# Antibody substitutions against the carrier domain-containing protein of Pseudohongiella nitratireducens

The target is the carrier domain-containing protein of Pseudohongiella nitratireducens.

Target sequence: MGVKMNAEKFVVDLVVKKCSGANHADINCDSSLSSLPLGSLKVLEIVHEIESKYAIDIDEKQLFEIEKVGDLVNLVSGVGSE

Starting antibody Fv, numbered sequentially along each chain: VH: QVQLQESGPGLVKPSETLSLTCTVSGGSSSGKIYEWGWIRQPPGKGLEWIGSILLRFLSLYNPSLKSRVTISVDTSKNQFSLKMNSMTAADTAVYYCARLGHEFDYESLRVLFAVPDYWGQGTLVTVSS VL: QSALTQPPSVSGAPGQRVAISCTGSSAIINEGNGVHWYQQLPRTAPKLLIYGGSNRPSGVPDRFSGSQSGTSASLVITGLQPEDEADYFCQSSDTTLDREVFGTGTKVTVL

Here is the predicted structure of the unmutated complex.
């Protein structure tokens, strides 16, 4: 339970940080990644920071299902379950 | 070793749509995240980046071509594709597909660059009546 | 108009040293953006020679070297050989605009 709440805050804050120069007051787990001012390099940075923070290897198959910020949070929530 | 191979028509009529497919084979780096891109070269001229795709939705296109280019991925076939509308004689070129590798710097927390590290052999596409 | 500029040609005799420059704006060549170099032999695909300014992939001879400073990068070929006669391109990413940029190309002629 604490891992998911901490992960949500970390991922949302990271996405906000990577959206420099844009209005990011409304970014939350429901925000669509394709609607944010994020290029491919910034998305790769987000993925690498999540992997480093939680010491995990994110599966390419899981990444293909990502559409929203909350989907990134769920990658961490899958640690230890499957 | 990863290998990339372009396939598609070598001749396209003006105003028609080019469709090319790149088949990816070999390589043991499953689970790594790569960008997949298209680059072209008119005969006797330089290289022009067309665009690339990360995952299934993060496509990035050369602004001069963006209005008529689509790149897509079919993971079930280990393929990615280029669709380019409204072909003209100026689009006659060798078309290359490529894998773009990247390097992450753990100190700055930045992706330093993306580099086409493996290229297909190229396929000549001629736009002619 | 390419944002990365190279001399159109350079030449040297066998055994000599040639250098190829690549210049651009600070948005394209800077401390955070490595410059990559490719060799293209006639009617072949480009082959990566140098990445990230100075790194040489496995299998590339050590007579090829790269350096980068300020808004410029350089590819140096020492011990020039007849098979080095080819076109050479630099490449970098414009991280402000999220695009890839290739240089104008340099033909190396071995005299």
């Amino acid at each position: 339970m604490g891992v998911k709440m901490n992960a949500e805050k970390f991922v949302v804050d990271l996405v906000v940080k990577k959206c420099s120069g844009a209005n990011h007051a409304d970014i939350n787990c429901d925000s669509s990644l394709s609607s944010l001012p994020l290029g491919s390099l910034k998305v790769l940075e987000i993925v690498h920071e999540i992997e480093s923070k939680y010491a995990i290897d994110i599966d390419e198959k899981q990444l293909f299902e990502i559409e929203k910020v909350g989907d990134l949070v769920n990658l961490v929530s899958g640690v230890g379950s499957e | 070793q990863v290998q990339l191979q372009e396939s598609g028509p070598g001749l396209v009529k003006p105003s028609e749509t080019l469709s090319l497919t790149c088949t990816v084979s070999g390589g043991s780096s499953s689970g790594k995240i790569y960008e997949w891109g298209w680059i072209r070269q008119p005969p006797g001229k330089g290289l022009e980046w067309i665009g690339s795709i990360l995952l299934r939705f993060l496509s990035l296109y050369n602004p001069s071509l963006k209005s008529r280019v689509t790149i897509s991925v079919d993971t079930s076939k280990n393929q990615f594709s280029l669709k380019m509308n409204s072909m003209t004689a100026a689009d006659t070129a060798v078309y290359y597909c490529a894998r773009l590798g990247h390097e992450f710097d753990y100190e700055s927390l930045r992706v330093l660059f993306a580099v086409p590290d493996y290229w297909g052999q190229g396929t000549l596409v001629t736009v002619s009546s | 108009q390419s944002a990365l500029t190279q001399p159109p040609s350079v030449s040297g005799a066998p055994g000599q040293r040639v250098a190829i420059s690549c210049t651009g704006s600070s948005a394209i060549i800077n401390e955070g953006n490595g410059v990559h170099w490719y060799q293209q032999l006639p009617r072949t695909a480009p082959k990566l020679l140098i990445y990230g300014g100075s790194n040489r992939p496995s299998g590339v001879p050590d007579r090829f070297s790269g350096s980068q400073s300020g808004t410029s990068a350089s590819l140096v070929i020492t011990g020039l050989q007849p098979e080095d006669e080819a076109d050479y391109f630099c490449q970098s990413s414009d991280t402000t605009l999220d695009r890839e940029v290739f240089g104008t190309g340099t033909k190396v002629t071995v005299l």

All structures and effects described here come from computer modelling of the interface, and none is confirmed by experiment.

## The surface around target Ser40 and Leu41

The first candidate has leucine in place of light Thr95, in CDR-L3, and predicted affinity is essentially unchanged. Threonine rests against target Leu41, whereas the larger leucine only grazes it, so the added hydrophobic surface finds little use. The starting design remains the parent.

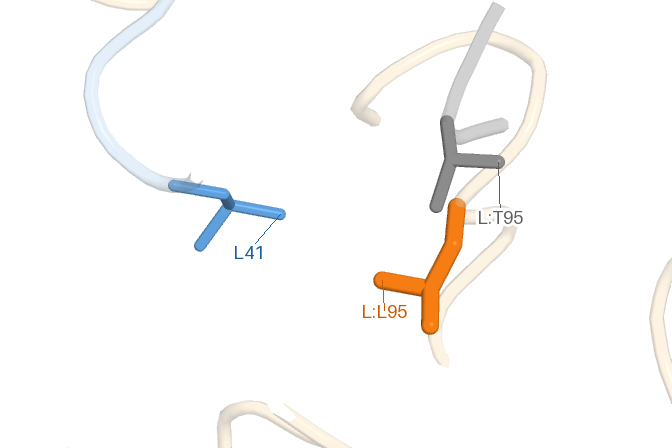
Leucine in place of light Thr95 beside target Leu41, with the old side chain gray, the new one orange and the target blue. Each close-up shows one of several predicted models, with close polar atoms joined by dashes; a bond that most other predictions lack is treated as absent in the text.

With valine in place of heavy Leu58, in CDR-H2, predicted affinity increases. Leucine meets only target Val43, while valine also lies against Gly39 and Ser40. The shorter, branched side chain may fit more closely where the target's loop enters a helix. This candidate becomes the parent.

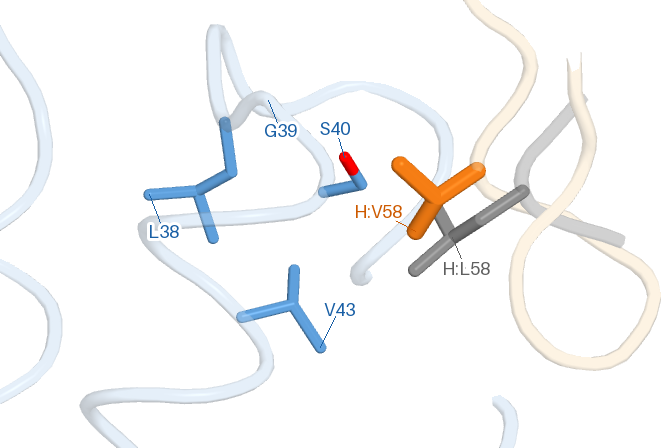
Valine in place of heavy Leu58, with target Leu38, Gly39, Ser40 and Val43.

Methionine in place of heavy Ile33 and aspartate in place of heavy Glu35, both in CDR-H1, give a predicted loss. In the parent, the isoleucine contacts target Leu44, Val47 and Leu63, and the glutamate hydrogen-bonds to target Ser40. Neither replacement holds a stable contact. Aspartate may be too short for the bond, but the antibody also docks differently, which obscures the part each substitution plays. Both are discarded.

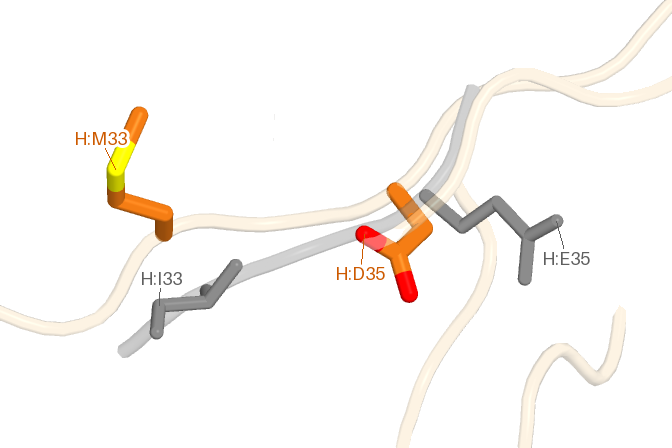
Methionine in place of heavy Ile33 and aspartate in place of heavy Glu35, with the old binder superimposed on the new pose.

## CDR-H2 and the surrounding loops

A candidate with alanine in place of heavy Leu55 and aspartate in place of heavy Leu60, both in CDR-H2, is expected to be a stronger binder. Alanine keeps the contacts with target Leu63 and Phe64, while aspartate gives up the one with target Ser40. Heavy Leu54 now reaches target Leu63 and heavy Trp36 hydrogen-bonds to target Glu60, although some packing elsewhere is lost. Less bulk may let the loops settle differently, but neither substitution is tested alone. Both carry forward.

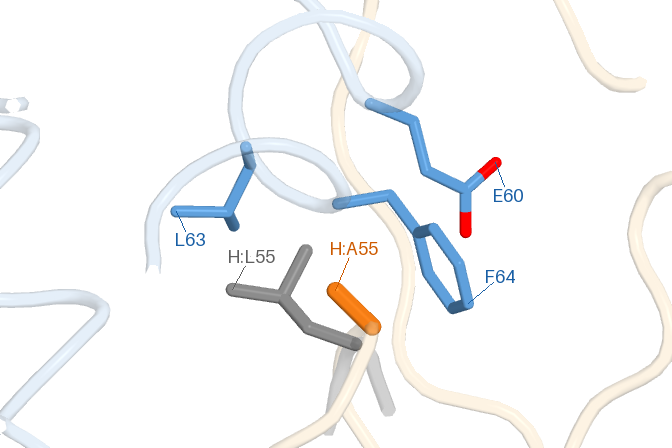
Alanine in place of heavy Leu55, with target Glu60, Leu63 and Phe64.

Leucine in place of both heavy Glu35 and light Gly34, the latter in CDR-L1, has a neutral predicted effect. Heavy Leu35 trades the hydrogen bond to target Ser40 for glancing contact with Ser40, Leu41 and Leu44, and light position 34 engages the target in neither form. Heavy Asp60 gains hydrogen bonds to target Ser40, which may compensate. The parent is retained.

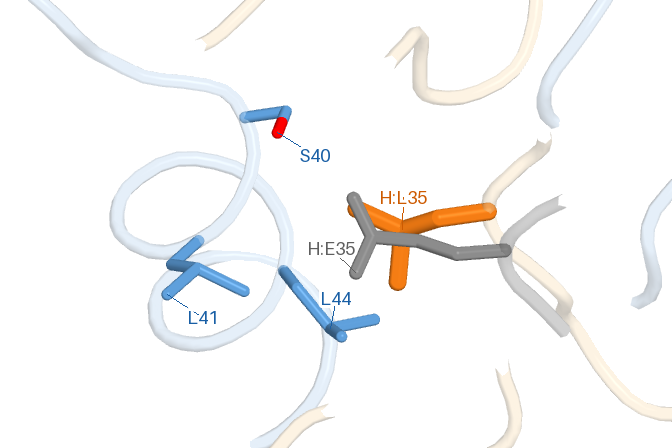
Leucine in place of heavy Glu35, with target Ser40, Leu41 and Leu44.

Asparagine in place of heavy Leu54, with tyrosine in place of heavy Ala55, produces a large predicted loss. The CDR-H2 leucine spans target Ser40, Val43, Leu44 and Leu63, of which asparagine keeps only Ser40. Tyrosine gains a hydrogen bond to target Glu60 as heavy Trp36 loses its own. Uncovering the hydrophobic patch is a plausible cause, though the tyrosine's bulk may contribute, and the pair is dropped.

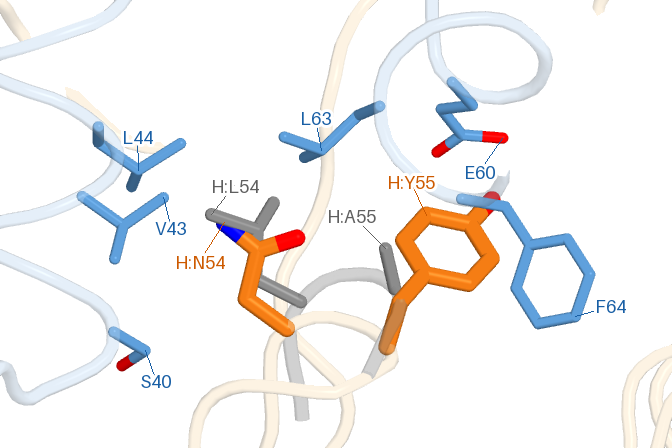
Asparagine in place of heavy Leu54 and tyrosine in place of heavy Ala55, with target Ser40, Val43, Leu44, Glu60, Leu63 and Phe64.

The next candidate has glycine in place of heavy Arg110, in CDR-H3, and isoleucine in place of light Asp98, in CDR-L3, and predicted affinity hardly moves. The arginine's salt bridge to target Glu45 disappears, as do the aspartate's packing against target Leu41 and its hydrogen bond to that residue's backbone. These interactions are perhaps dispensable, or offset by new packing from heavy Val58 and Asp60. Neither substitution is kept.

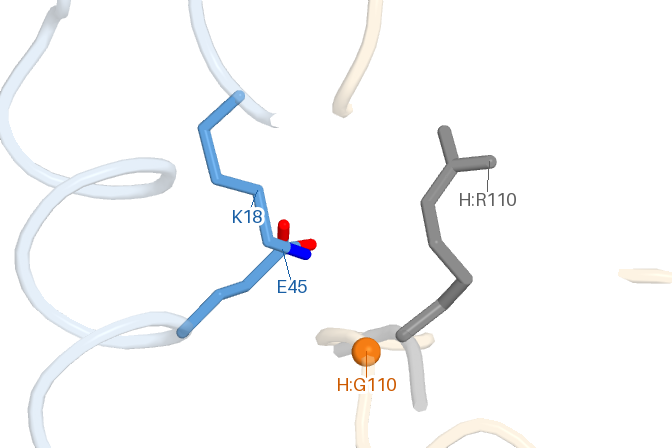
Glycine in place of heavy Arg110, with target Lys18 and Glu45.

With histidine in place of heavy Leu54 as the only substitution, predicted affinity decreases sharply. Histidine still meets target Ser40, Val43 and Leu44 but misses Leu63, and the backbone hydrogen bond between heavy Val58 and target Ser40 is lost. A flat, polar ring probably matches this largely aliphatic patch poorly. Leucine stays.

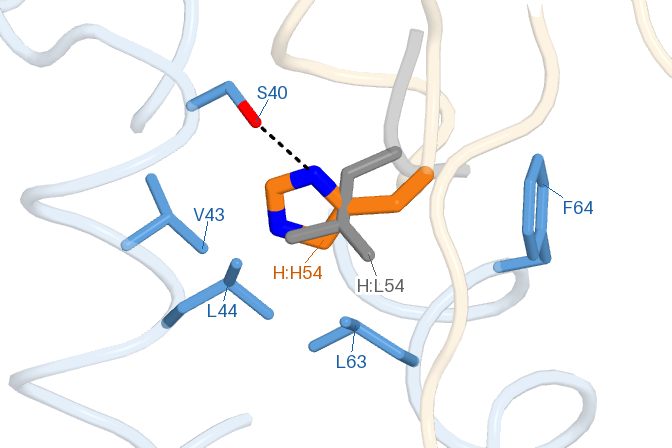
Histidine in place of heavy Leu54, with target Ser40, Val43, Leu44, Leu63 and Phe64.

A candidate pairing asparagine in place of heavy Leu54 with tyrosine in place of light Asp98 is expected to be a weaker binder. Asparagine merely brushes target Ser40, Leu44 and Leu63, and tyrosine lacks the aspartate's hold on target Leu41. The result agrees with a need for nonpolar packing at heavy position 54, although either substitution could contribute. The parent stands.

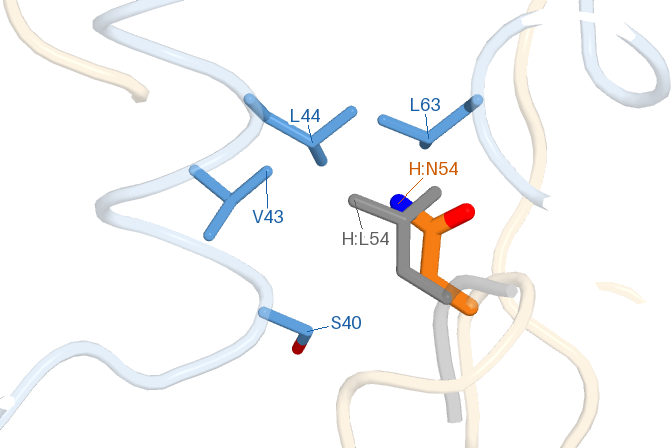
Asparagine in place of heavy Leu54, with target Ser40, Val43, Leu44 and Leu63.

For tyrosine in place of heavy Arg56, in CDR-H2, and methionine in place of heavy His102, in CDR-H3, the predicted effect is negative. Tyrosine stays against target Phe64 but has neither the arginine's hydrogen bond to that residue's backbone nor its salt bridge to target Glu67. Methionine keeps the contact with target Leu44 and adds Leu41. The missing polar interactions may explain the loss, but the two effects cannot be separated, and both substitutions are set aside.

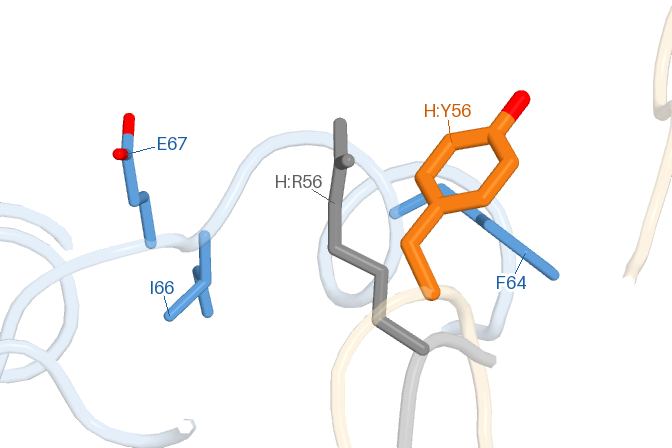
Tyrosine in place of heavy Arg56, with target Phe64, Ile66 and Glu67.

Tyrosine in place of heavy Leu54 and lysine in place of heavy Arg110 together bring a large predicted loss. Tyrosine covers target Val43, Leu44 and Leu63 but not Ser40, and lysine does not preserve the salt bridge to target Glu45. Since the earlier glycine candidate tolerates losing that bridge, a poorly fitting ring at heavy position 54 seems the likelier cause. The parent is unchanged.

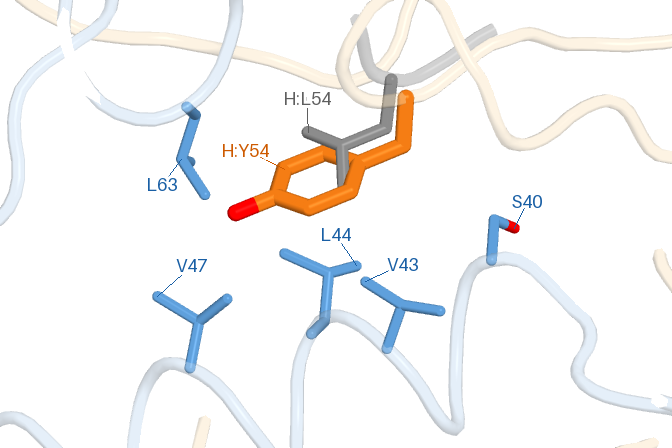
Tyrosine in place of heavy Leu54, with target Ser40, Val43, Leu44, Val47 and Leu63.

## Along the target helix from Ser40 to Glu49

With leucine in place of heavy Glu35 and serine in place of light Asp98, predicted affinity increases. Leucine gives up the hydrogen bond to target Ser40 and settles against Leu41 and Leu44. Serine keeps the aspartate's interactions with target Leu41, adds contact with Gly39 and hydrogen-bonds to the Ser40 backbone. The same leucine makes only glancing contact in the earlier candidate that retains light Asp98, so the small serine may allow a closer approach. Both substitutions enter the parent.

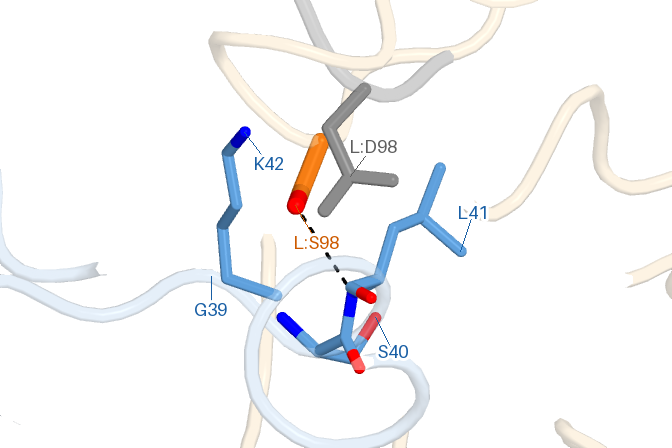
Serine in place of light Asp98, with target Gly39, Ser40, Leu41 and Lys42.

Asparagine in place of heavy Leu54, combined with threonine in place of heavy Phe104 in CDR-H3, has a strongly negative predicted effect. In the parent, the leucine covers the hydrophobic patch and the phenylalanine lies against target Glu45 and His48. The candidate cannot be placed reliably on the target, so its contacts are unknown. Removing two nonpolar supports at once may be responsible, and neither substitution is kept.

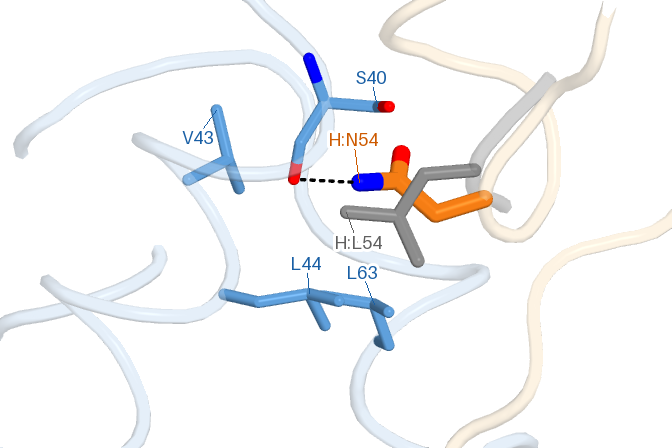
Asparagine in place of heavy Leu54, with target Ser40, Val43, Leu44 and Leu63.

Leucine in place of heavy Phe104 leaves predicted affinity about level. It keeps the contact with target His48 and loses that with Glu45, while heavy Leu35 parts from target Leu44. An aromatic ring thus appears unnecessary when another sizeable nonpolar side chain replaces it. The parent keeps phenylalanine.

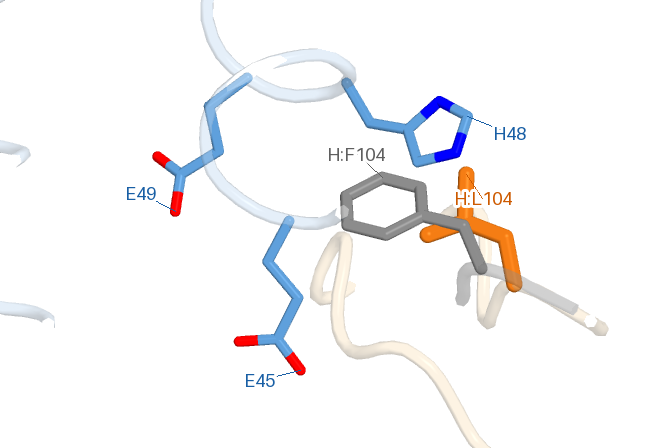
Leucine in place of heavy Phe104, with target Glu45, His48 and Glu49.

## Target Glu60 to Ile66 and adjoining surfaces

Methionine in place of heavy Ala55 yields neither a predicted gain nor a loss. Alanine touches target Leu63 and Phe64, whereas methionine touches Leu63 and Ile66, and the hydrogen bond from heavy Trp36 to target Glu60 disappears. The flexible side chain seems to exchange one set of contacts for a comparable one, and alanine is retained.

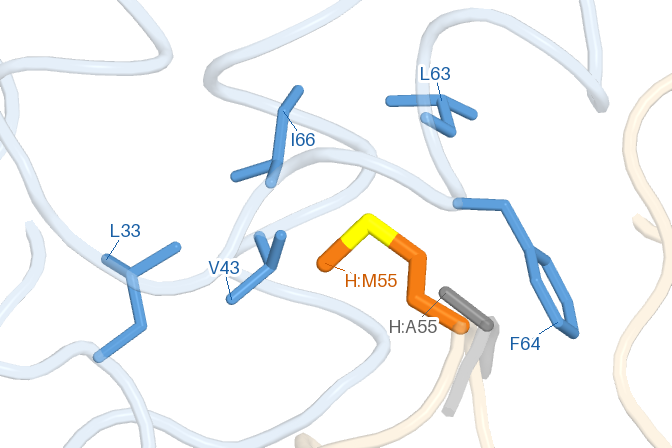
Methionine in place of heavy Ala55, with target Leu33, Val43, Leu63, Phe64 and Ile66.

A candidate with phenylalanine in place of heavy Ile33 is expected to bind about as well as the parent. The ring keeps the contacts with target Leu44 and Leu63 and extends to Val47, His48, Glu51 and Ile58. However, heavy Leu35 loses target Leu44 and heavy Trp36 loses its bond to target Glu60, which may cancel the benefit of the wider footprint. Isoleucine stays.

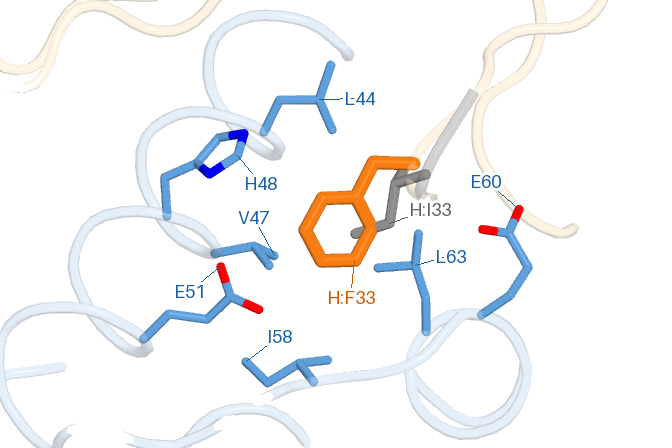
Phenylalanine in place of heavy Ile33, with target Leu44, Val47, His48, Glu51, Ile58, Glu60 and Leu63.

For arginine in place of heavy Tyr34, in CDR-H1, the predicted effect is negligible. Tyrosine scarcely reaches target Glu60, and arginine hydrogen-bonds to it through its own backbone. No salt bridge forms, which may be why the positive charge adds nothing. The substitution is not adopted.

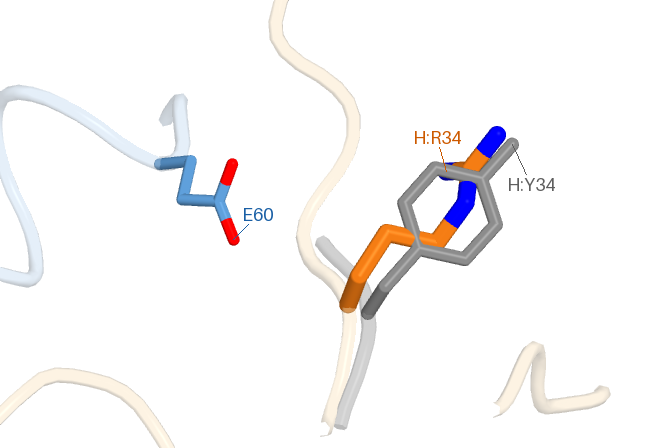
Arginine in place of heavy Tyr34, with target Glu60.

With lysine in place of heavy Arg56 and aspartate in place of light Ser98, predicted affinity stays much the same. Lysine rests against target Phe64 without the hydrogen bond to its backbone. Aspartate touches only target Gly39, giving up the serine's bonds to the Ser40 and Leu41 backbone. The contacts do not explain why these losses cost so little, and the result cautions against crediting serine alone for the earlier gain. The parent is retained.

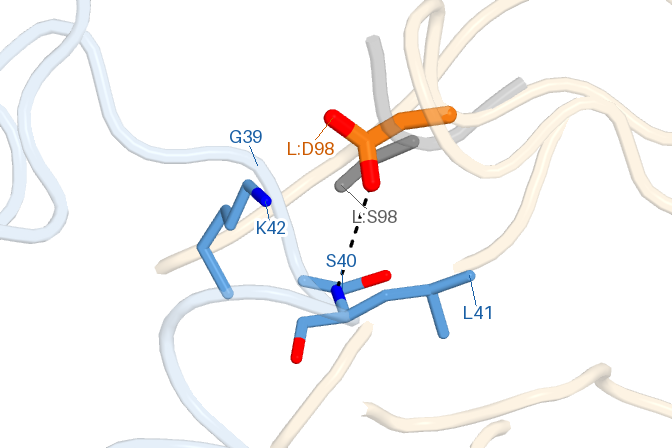
Aspartate in place of light Ser98, with target Gly39, Ser40, Leu41 and Lys42.

## The interface as a whole

The best design overall carries heavy Leu35, Ala55, Val58 and Asp60 with light Ser98. It is expected to be a much stronger binder than the starting antibody, and its interface is modelled with confidence.

Final sequence: VH: QVQLQESGPGLVKPSETLSLTCTVSGGSSSGKIYLWGWIRQPPGKGLEWIGSILARFVSDYNPSLKSRVTISVDTSKNQFSLKMNSMTAADTAVYYCARLGHEFDYESLRVLFAVPDYWGQGTLVTVSS VL: QSALTQPPSVSGAPGQRVAISCTGSSAIINEGNGVHWYQQLPRTAPKLLIYGGSNRPSGVPDRFSGSQSGTSASLVITGLQPEDEADYFCQSSDTTLSREVFGTGTKVTVL

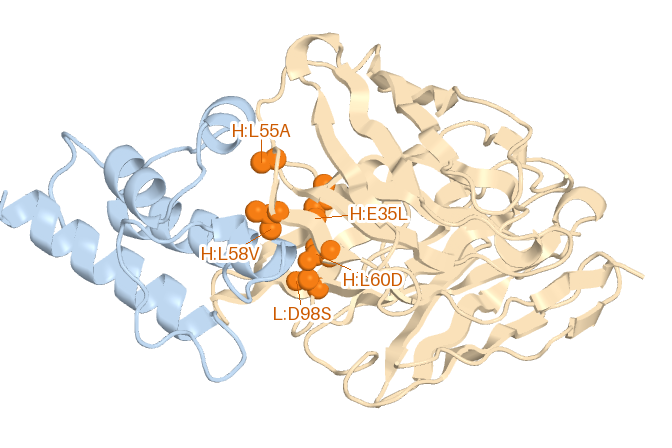
The final complex, with the target pale blue, the binder pale orange and the side chains that differ from the start as orange spheres.

The predictions favor an aliphatic core over target Leu41, Val43, Leu44 and Leu63. The clearest preference is for leucine at heavy position 54, flanked by nonpolar residues at heavy positions 33 and 35 and a compact valine at 58. Alanine suffices at heavy position 55, where methionine is also tolerated, and either phenylalanine or leucine at heavy position 104 serves against target His48.

Around this core, the favored design sets polar groups against the target's backbone: light Ser98 at target Ser40 and Leu41, heavy Asp60 at target Ser40, and heavy Arg56 at target Phe64. Evidence for each is weaker because it comes from paired substitutions, but keeping a basic residue at heavy position 56 fits the outcomes.

The predictions disfavor polar or aromatic residues at heavy position 54, as well as the heavy-chain pairs Met33 with Asp35 and Tyr56 with Met102. Extra bulk alone brings no predicted gain at heavy positions 33 and 55 or light position 95, which suggests that this surface rewards close fit more than side-chain size.